A histidine at the end of a helix marked the binding site on the target, a YbaK/aminoacyl-tRNA synthetase-associated domain-containing protein. Nearby lay several leucines and an aspartate-bearing loop. The binder was an antibody Fv, its heavy (HC) and light (LC) chains each numbered sequentially; residues without a chain label belong to the target. All structures and binding effects here were inferred by computation, not measured.

Target: MDLAHPEWNAKNLFIRDDKKRHYYLISVKGDKRVDLKTFRKRYGLRALSFASENDLLTIMGLTPGSVTPLGLLNDADCKVHFYLDAEFVGNLIGVHPNDNTATVWLNADTLVNLIKAHGNDVDIVELNG

Starting design: VH: QVQLQESGPGLVKPSETLSLTCTVSGFLVIEATVHWVRQAPGKGLEWLGVIFGALITEYNTPFTSRLTISVDTSKNQFSLKLSSVTAADTAVYYCARMGKKVLDHWGQGTLVTVSS VL: EIVLTQSPDFQSVTPKEKVTITCRASQSVSKILHWYQQKPDQSPKLLIKHATELVSGIPSRFSGSGSGTDFTLTINSLEAEDAATYYCQQGYIMQSTFGQGTKLEIK

Co-folded model of the target and the binder:
């Protein structure tokens, strides 16, 4: 895949709590590691794990290997909480369209505003890896 | 203040392409979701499609081969093109902004007549 | 595709009467069902959002109820200005749809 802005390519983690009631999407720069234990403690969440392939399909309309914040536009109930790494603020973010392997580069603030307008909760957070 | 206004030629010949513009103010097209809806004379509302920012489009199934919805970010406008029109495409065309899954702001509509 | 079927298609009503319009979805749309009023030569005007939320500036005689597949718009005491066509619309999935409409006329 051709990466015009490789440092702003995003890695997207689709997460759920241990009761399978709350769902989260965490977007960070591609090389960054996110420790779910540290994340949950910092934000007062229940124990976290990756959401299932079935959750990905039914909530986000996506298949494995294609997780993208643009899939939130398929979240009919707006149940997924989007957490965006503060490193993207004021910069570009690289995301994949739902059924395309190409990377789309857009202002991170534009992505946040589009998702808020759709109806999902969005928080910009510091994620130290 | 949010406003939307449709514009276009008014009259289009059969088999040609209908082209409409939705000019907006009070928001940026790249941050918004806009739907296109039409209404044939004396008929109900028919959903045509949606565009999410400049990124993703979804079209009503019967229109997928003929309909294109796009944006011009430099002019802050949405566009609709419908190819191969017939008299059945005569309608008032609306653009409407979506917020929190509801169409909360509508343009005034523009009538397009398809006639030879 | 989620089909929305309204009932009735048409109703002639006397002022002050209670009017009920129903909308049935072919599958669940949760509460993401909205009601619009359209008067001749005007664009649709949003009345009720998310099944039950009255929009600011809309008279309190209008109310909405339901979730899932069965929804109702109620006009508790009809006024002459309420003569219009009413549409339900689901925004639950990207492929949005409208009901066929219900026309109210004053007797």
């Amino acid at each position: 895949m051709d990466l015009a802005h490789p440092e702003w390519n995003a890695k997207n983690l689709f997460i759920r709590d241990d009761k399978k009631r709350h769902y989260y999407l965490i977007s960070v720069k591609g090389d960054k590691r996110v420790d779910l234990k540290t994340f949950r403690k910092r934000y007062g969440l229940r124990a976290l794990s990756f959401a299932s392939e079935n959750d990905l399909l039914t909530i986000m309309g996506l298949t494995p290997g294609s997780v993208t914040p643009l899939g939130l536009l398929n979240d009919a109930d707006c149940k997924v909480h989007f957490y965006l790494d503060a490193e993207f603020v004021g910069n570009l973010i690289g995301v994949h369209p739902n059924d395309n392997t190409a990377t789309v580069w857009l202002n991170a603030d534009t992505l946040v505003n589009l998702i808020k307008a759709h109806g999902n909760d969005v928080d910009i957070v510091e994620l130290n890896g | 203040q949010v406003q939307l206004q449709e514009s276009g030629p008014g009259l289009v010949k059969p088999s040609e392409t209908l082209s409409l513009t939705c000019t907006v103010s009070g928001f940026l097209v790249i941050e918004a979701t806009v739907h296109w809806v039409r209404q044939a004379p004396g008929k109900g509302l028919e959903w045509l499609g949606v565009i999410f920012g400049a990124l993703i489009t979804e079209y009503n199934t019967p229109f997928t081969s003929r309909l294109t919805i796009s944006v011009d970010t430099s002019k802050n406008q949405f566009s609709l093109k419908l190819s191969s029109v017939t008299a059945a495409d005569t309608a008032v065309y609306y653009c409407a902004r979506m917020g929190k899954k509801v169409l909360d702001h509508w343009g005034q509509g523009t009538l397009v007549t398809v006639s030879s | 595709e989620i089909v929305l079927t309204q009932s009735p298609d048409f109703q002639s009503v006397t002022p002050k009467e209670k009017v009920t319009i129903t909308c049935r979805a072919s599958q669940s749309v949760s509460k993401i069902l909205h009601w619009y009023q359209q008067k001749p030569d005007q664009s649709p005007k949003l009345l009720i959002k998310h099944a039950t939320e009255l929009v600011s500036g809309i008279p309190s005689r209008f109310s909405g109820s339901g979730s899932g597949t069965d929804f109702t718009l109620t006009i508790n005491s009809l006024e002459a200005e309420d003569a219009a066509t009413y549409y339900c619309q689901q925004g639950y999935i990207m492929q949005s749809t409208f009901g066929q409409g219900t026309k109210l006329e004053i007797k």

In this first template, HC I30 and HC E31 lay against T110, and HC E31 hydrogen-bonded to N113. HC F52, HC L55 and HC I56 covered the leucines. HC K100 bonded backbone to backbone with A117, while HC K101 reached A76, C78 and the histidine, H118. LC Y92 met A76 and D77, and LC M94 met L73 and N74.

## HC K100R

HC K100R was predicted to be an affinity-reducing change. The CDR-H3 lysine had bonded to A117 through its backbone, which arginine shares, but the mutant could not be placed reliably, leaving the loss unexplained.

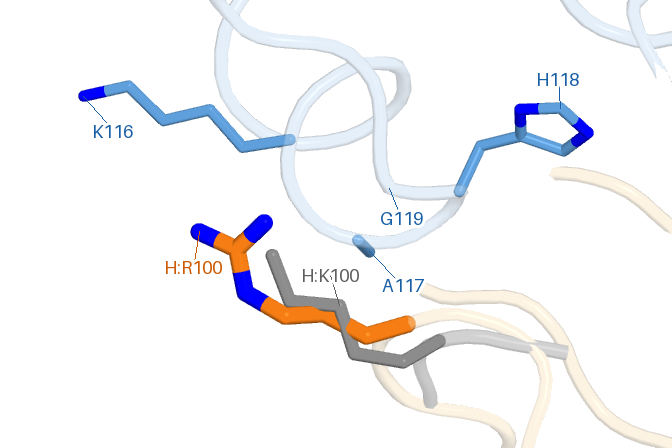
HC K100R near A117 and H118, with the old side chain gray, the new one orange and target residues blue. Only one of the repeated predictions is pictured each time, with dashes for its possible hydrogen bonds; the discussion ignores those that don't recur across predictions.

## HC E31S + HC K100S + LC Y92L

With the template as baseline, HC E31S + HC K100S + LC Y92L sharply lowered predicted affinity. No dependable pose emerged. The hydrogen-bond partners of N113 and D77 had been replaced together, so blame could not be apportioned.

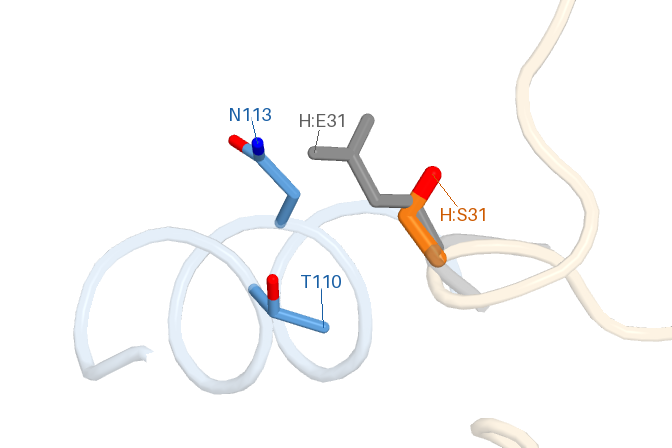
HC E31S beside T110 and N113, overlaid on the template's pose.

## LC Y92N

The LC Y92N mutant seemed, by prediction, to bind far less strongly than the template. The CDR-L3 tyrosine had rested against A76 and D77, hydrogen-bonding to the latter. Asparagine probably lacked the ring's reach and surface, although its placement was uncertain.

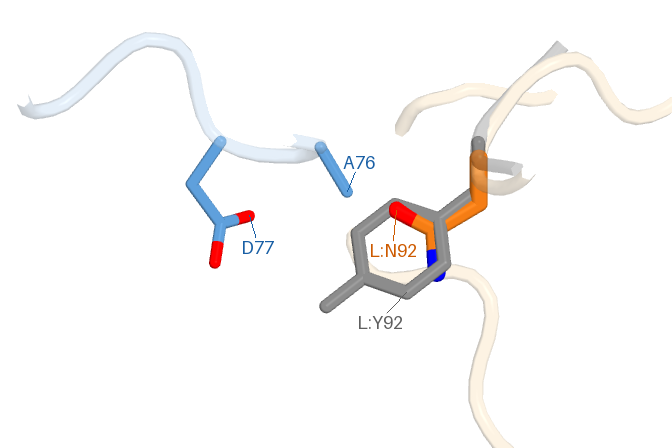
LC Y92N beside A76 and D77, overlaid on the template's pose.

## HC F52Y + HC L55T + LC Y92V

In modelled binding, HC F52Y + HC L55T + LC Y92V was a large step backward, with no trustworthy pose. It added polarity opposite L73, L106 and L114 while removing the ring beside D77; either could have hurt.

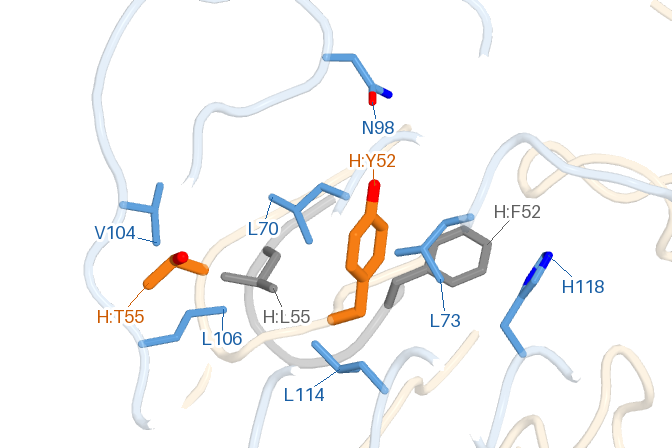
HC F52Y + HC L55T near L73, L106 and L114.

## HC L55T + HC K100F

The expectation was that HC L55T + HC K100F greatly weakened binding. Its geometry remained unresolved. Threonine offered L106 less hydrophobic surface, and phenylalanine replaced a flexible, charged side chain near A117, but their effects were inseparable.

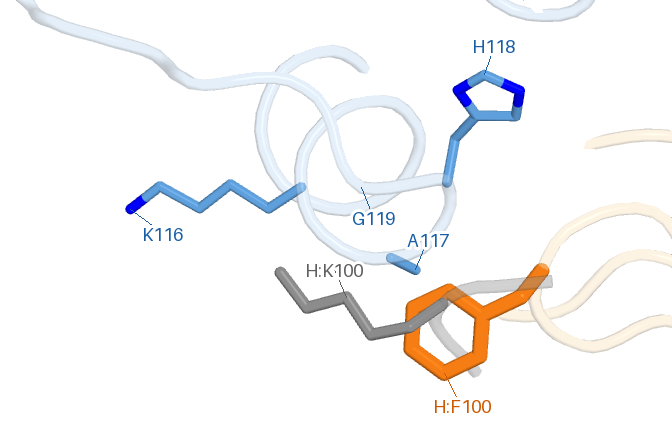
HC K100F near K116, A117 and H118.

## HC E31H + LC Y92P

For the modelled complex, HC E31H + LC Y92P was a strongly affinity-reducing change. No convincing arrangement was found. The hydrogen bonds to N113 and D77 were both at risk, and proline may also have distorted CDR-L3.

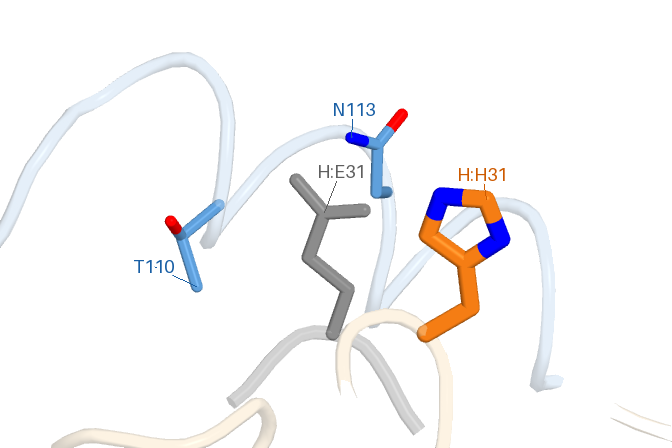
HC E31H near T110 and N113.

## HC G99D

Relative to the template, HC G99D raised predicted affinity and was carried forward. Both glycine and aspartate merely grazed A117, so direct contacts did not explain the gain. Replacing a flexible glycine may have steadied CDR-H3.

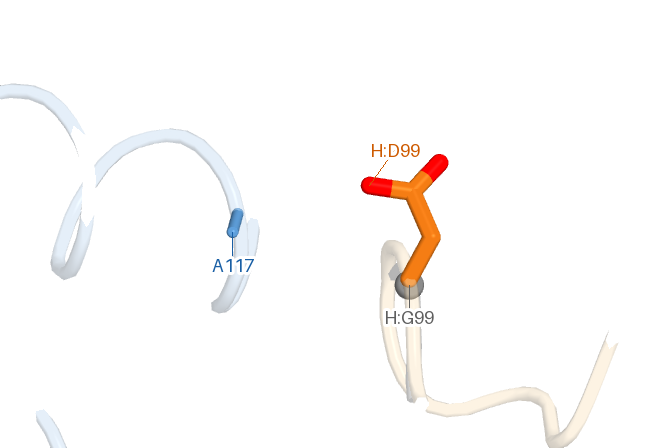
HC G99D beside A117.

## HC E31F + LC M94V

The HC E31F + LC M94V mutant appeared in the model to bind far more weakly, and its position was unclear. Phenylalanine could not supply glutamate's hydrogen bond to N113, and valine had less reach than methionine toward L73 and N74. Either might have been responsible.

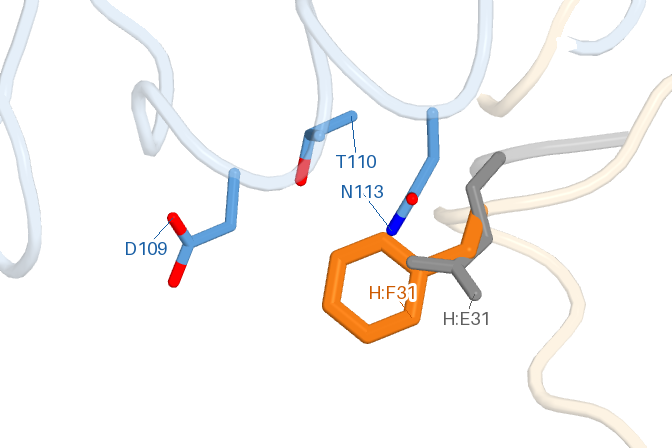
HC E31F near D109, T110 and N113.

## HC F52Y + LC S96A

In predicted binding, HC F52Y + LC S96A was a step backward. The CDR-H2 ring kept L73 but lost L114, perhaps because a hydroxyl suited the leucines poorly. Neither residue at LC 96 touched the target consistently, though an indirect effect remained possible.

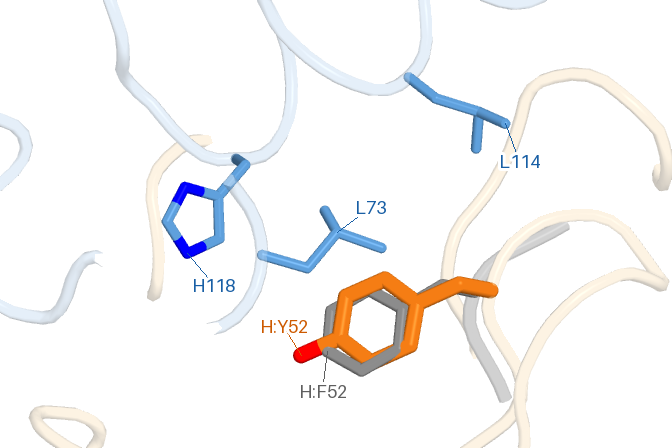
HC F52Y among L73, L114 and H118.

## HC E31D

The computed estimate was that HC E31D left binding about unchanged, and the template stayed. The shorter CDR-H1 acid kept its hydrogen bond to N113 and added one to T110. HC L55 gained L114 while HC I30 lost T110, suggesting an even trade.

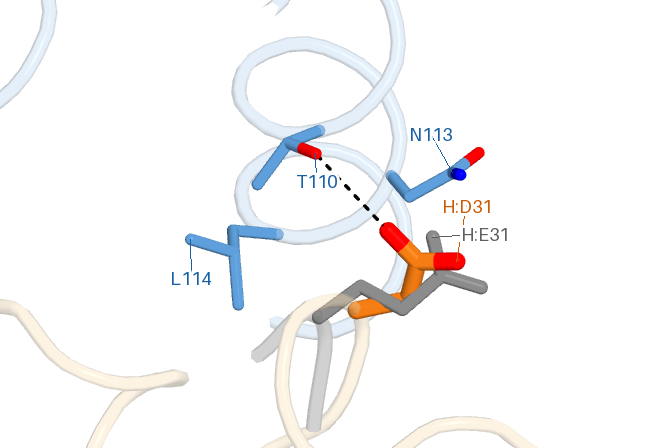
HC E31D near T110, N113 and L114.

## HC T33V + LC I93R

HC T33V + LC I93R was computed to be an affinity-enhancing change and became the template. Threonine had only brushed L114; valine, similarly sized but nonpolar, settled against A117. LC I93 had skimmed A76, and its replacement made no lasting contact.

Elsewhere, HC F52 gained H118, HC L55 gained L114, and HC K101 exchanged its hydrogen bond to the A76 backbone for one to the A117 backbone. HC I30 lost T110 and LC M94 lost N74. A closer fit along the helix was plausible, but neither mutation was tested alone.

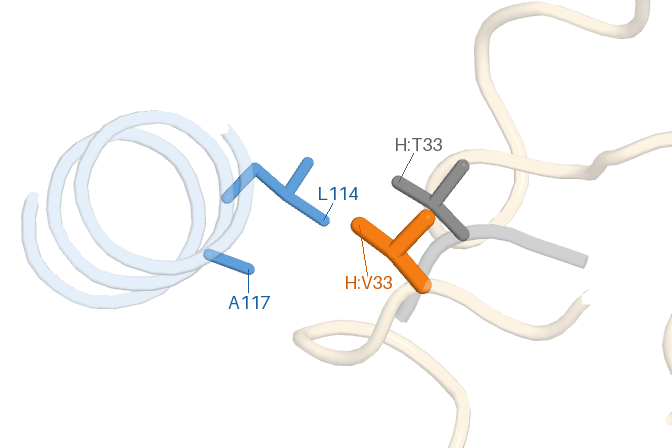
HC T33V beside L114 and A117.

## HC A32Y + HC F52N + HC L55I

Against this template, HC A32Y + HC F52N + HC L55I greatly lowered predicted affinity. HC Y32 reached A117, while HC V33 and HC K101 lost their contacts there, suggesting that the bulky ring displaced them. HC N52 kept L73 but not H118, and HC I55 touched L106 instead of L114. Restored contacts with T110 and A76 apparently could not compensate.

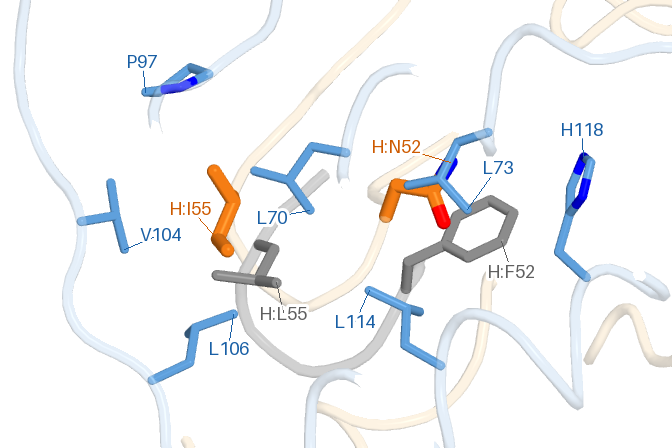
HC F52N + HC L55I near L73, L106, L114 and H118.

## HC D99I + HC K101Y

The calculations suggested that HC D99I + HC K101Y bound far less strongly, with no settled pose. It removed both the previously favorable aspartate and the lysine that had spanned A76, C78 and H118, hydrogen-bonding to the histidine. Either loss could have mattered.

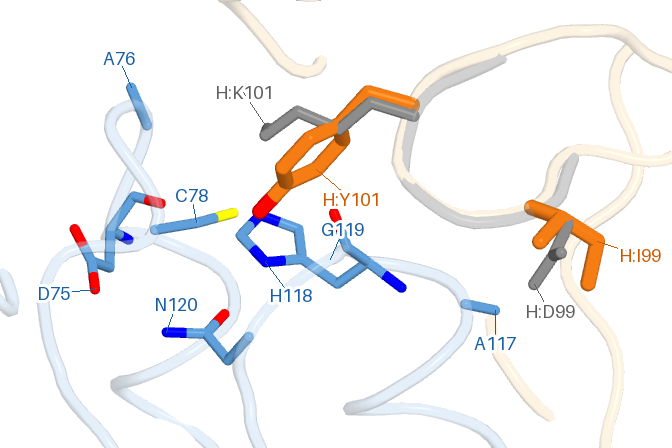
HC D99I + HC K101Y near A76, C78, A117 and H118, overlaid on the template's pose.

## HC L55M

For modelled binding, HC L55M was a setback. Methionine reached L70, V104 and L106 but gave up L114. Leucine's branched, less flexible side chain may have fitted better, despite touching fewer residues.

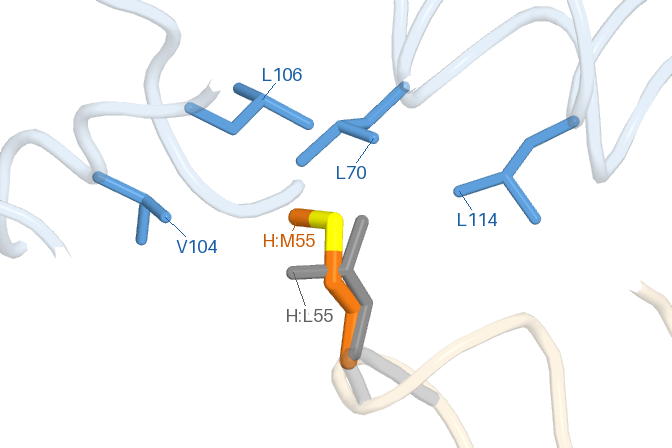
HC L55M among L70, V104, L106 and L114.

## HC E31D + HC T57K + HC K100R

The prediction was that HC E31D + HC T57K + HC K100R strengthened binding, and all three were kept. HC D31 hydrogen-bonded to T110 instead of N113, which it still touched. HC R100 preserved the backbone bond to A117, HC I56 gained L73, and HC 57 remained without a persistent contact. Alone on earlier templates, HC E31D had been neutral and HC K100R unfavorable, so the gain may have reflected HC T57K, the combination or the changed background.

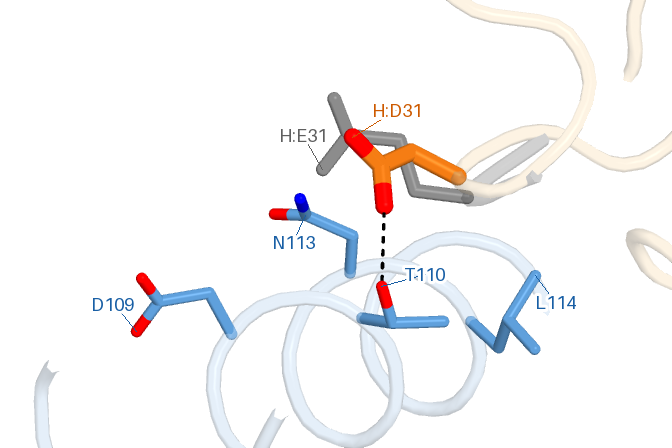
HC E31D near D109, T110 and N113.

## LC Y92L

In the predicted complex, LC Y92L was an affinity-reducing change and was not retained. Leucine still met A76 but lost both packing and hydrogen bonding with D77, suggesting that hydrophobic bulk alone could not replace tyrosine.

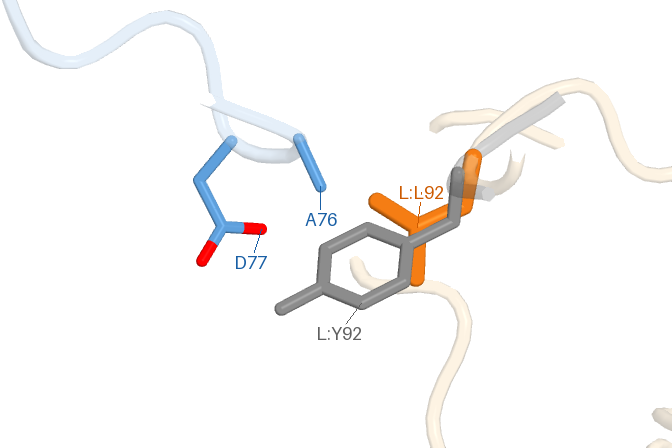
LC Y92L beside A76 and D77.

## The final design and the target's preferences

The best design carried HC E31D + HC T33V + HC T57K + HC G99D + HC K100R + LC I93R. Its predicted binding was far better than the start's, and its interface was modelled with confidence.

Final design: VH: QVQLQESGPGLVKPSETLSLTCTVSGFLVIDAVVHWVRQAPGKGLEWLGVIFGALIKEYNTPFTSRLTISVDTSKNQFSLKLSSVTAADTAVYYCARMDRKVLDHWGQGTLVTVSS VL: EIVLTQSPDFQSVTPKEKVTITCRASQSVSKILHWYQQKPDQSPKLLIKHATELVSGIPSRFSGSGSGTDFTLTINSLEAEDAATYYCQQGYRMQSTFGQGTKLEIK

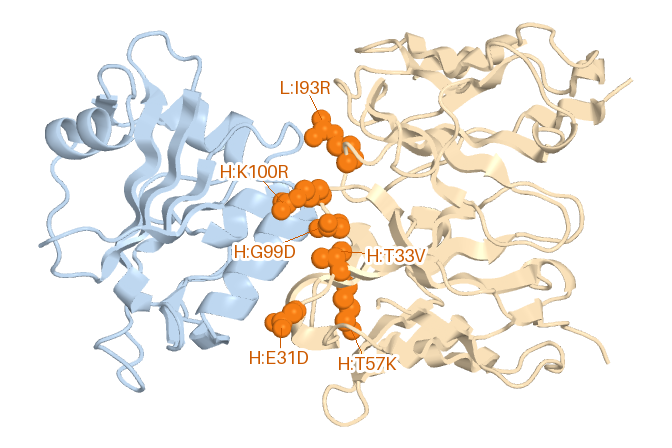
The final complex, with the target pale blue, the binder pale orange and side chains differing from the start as orange spheres.

The predictions favored a hydrophobic center: HC F52 against L73 and H118, HC L55 against L114, HC V33 against A117, and HC I56 and LC M94 against L73. Around it, they favored an acid at HC 31 facing T110 and N113, a lysine at HC 101 reaching H118, and backbone bonds from HC 100 and HC 101 to A117. Single mutations most clearly supported tyrosine at LC 92, leucine over methionine at HC 55, and aspartate over glycine at HC 99.

They disfavored removing the tyrosine that engaged D77. Less certainly, because the mutations came in groups, they also argued against polar replacements facing the leucines, bulky rings at HC 31 or HC 32, and aromatic replacements at HC 100 or HC 101.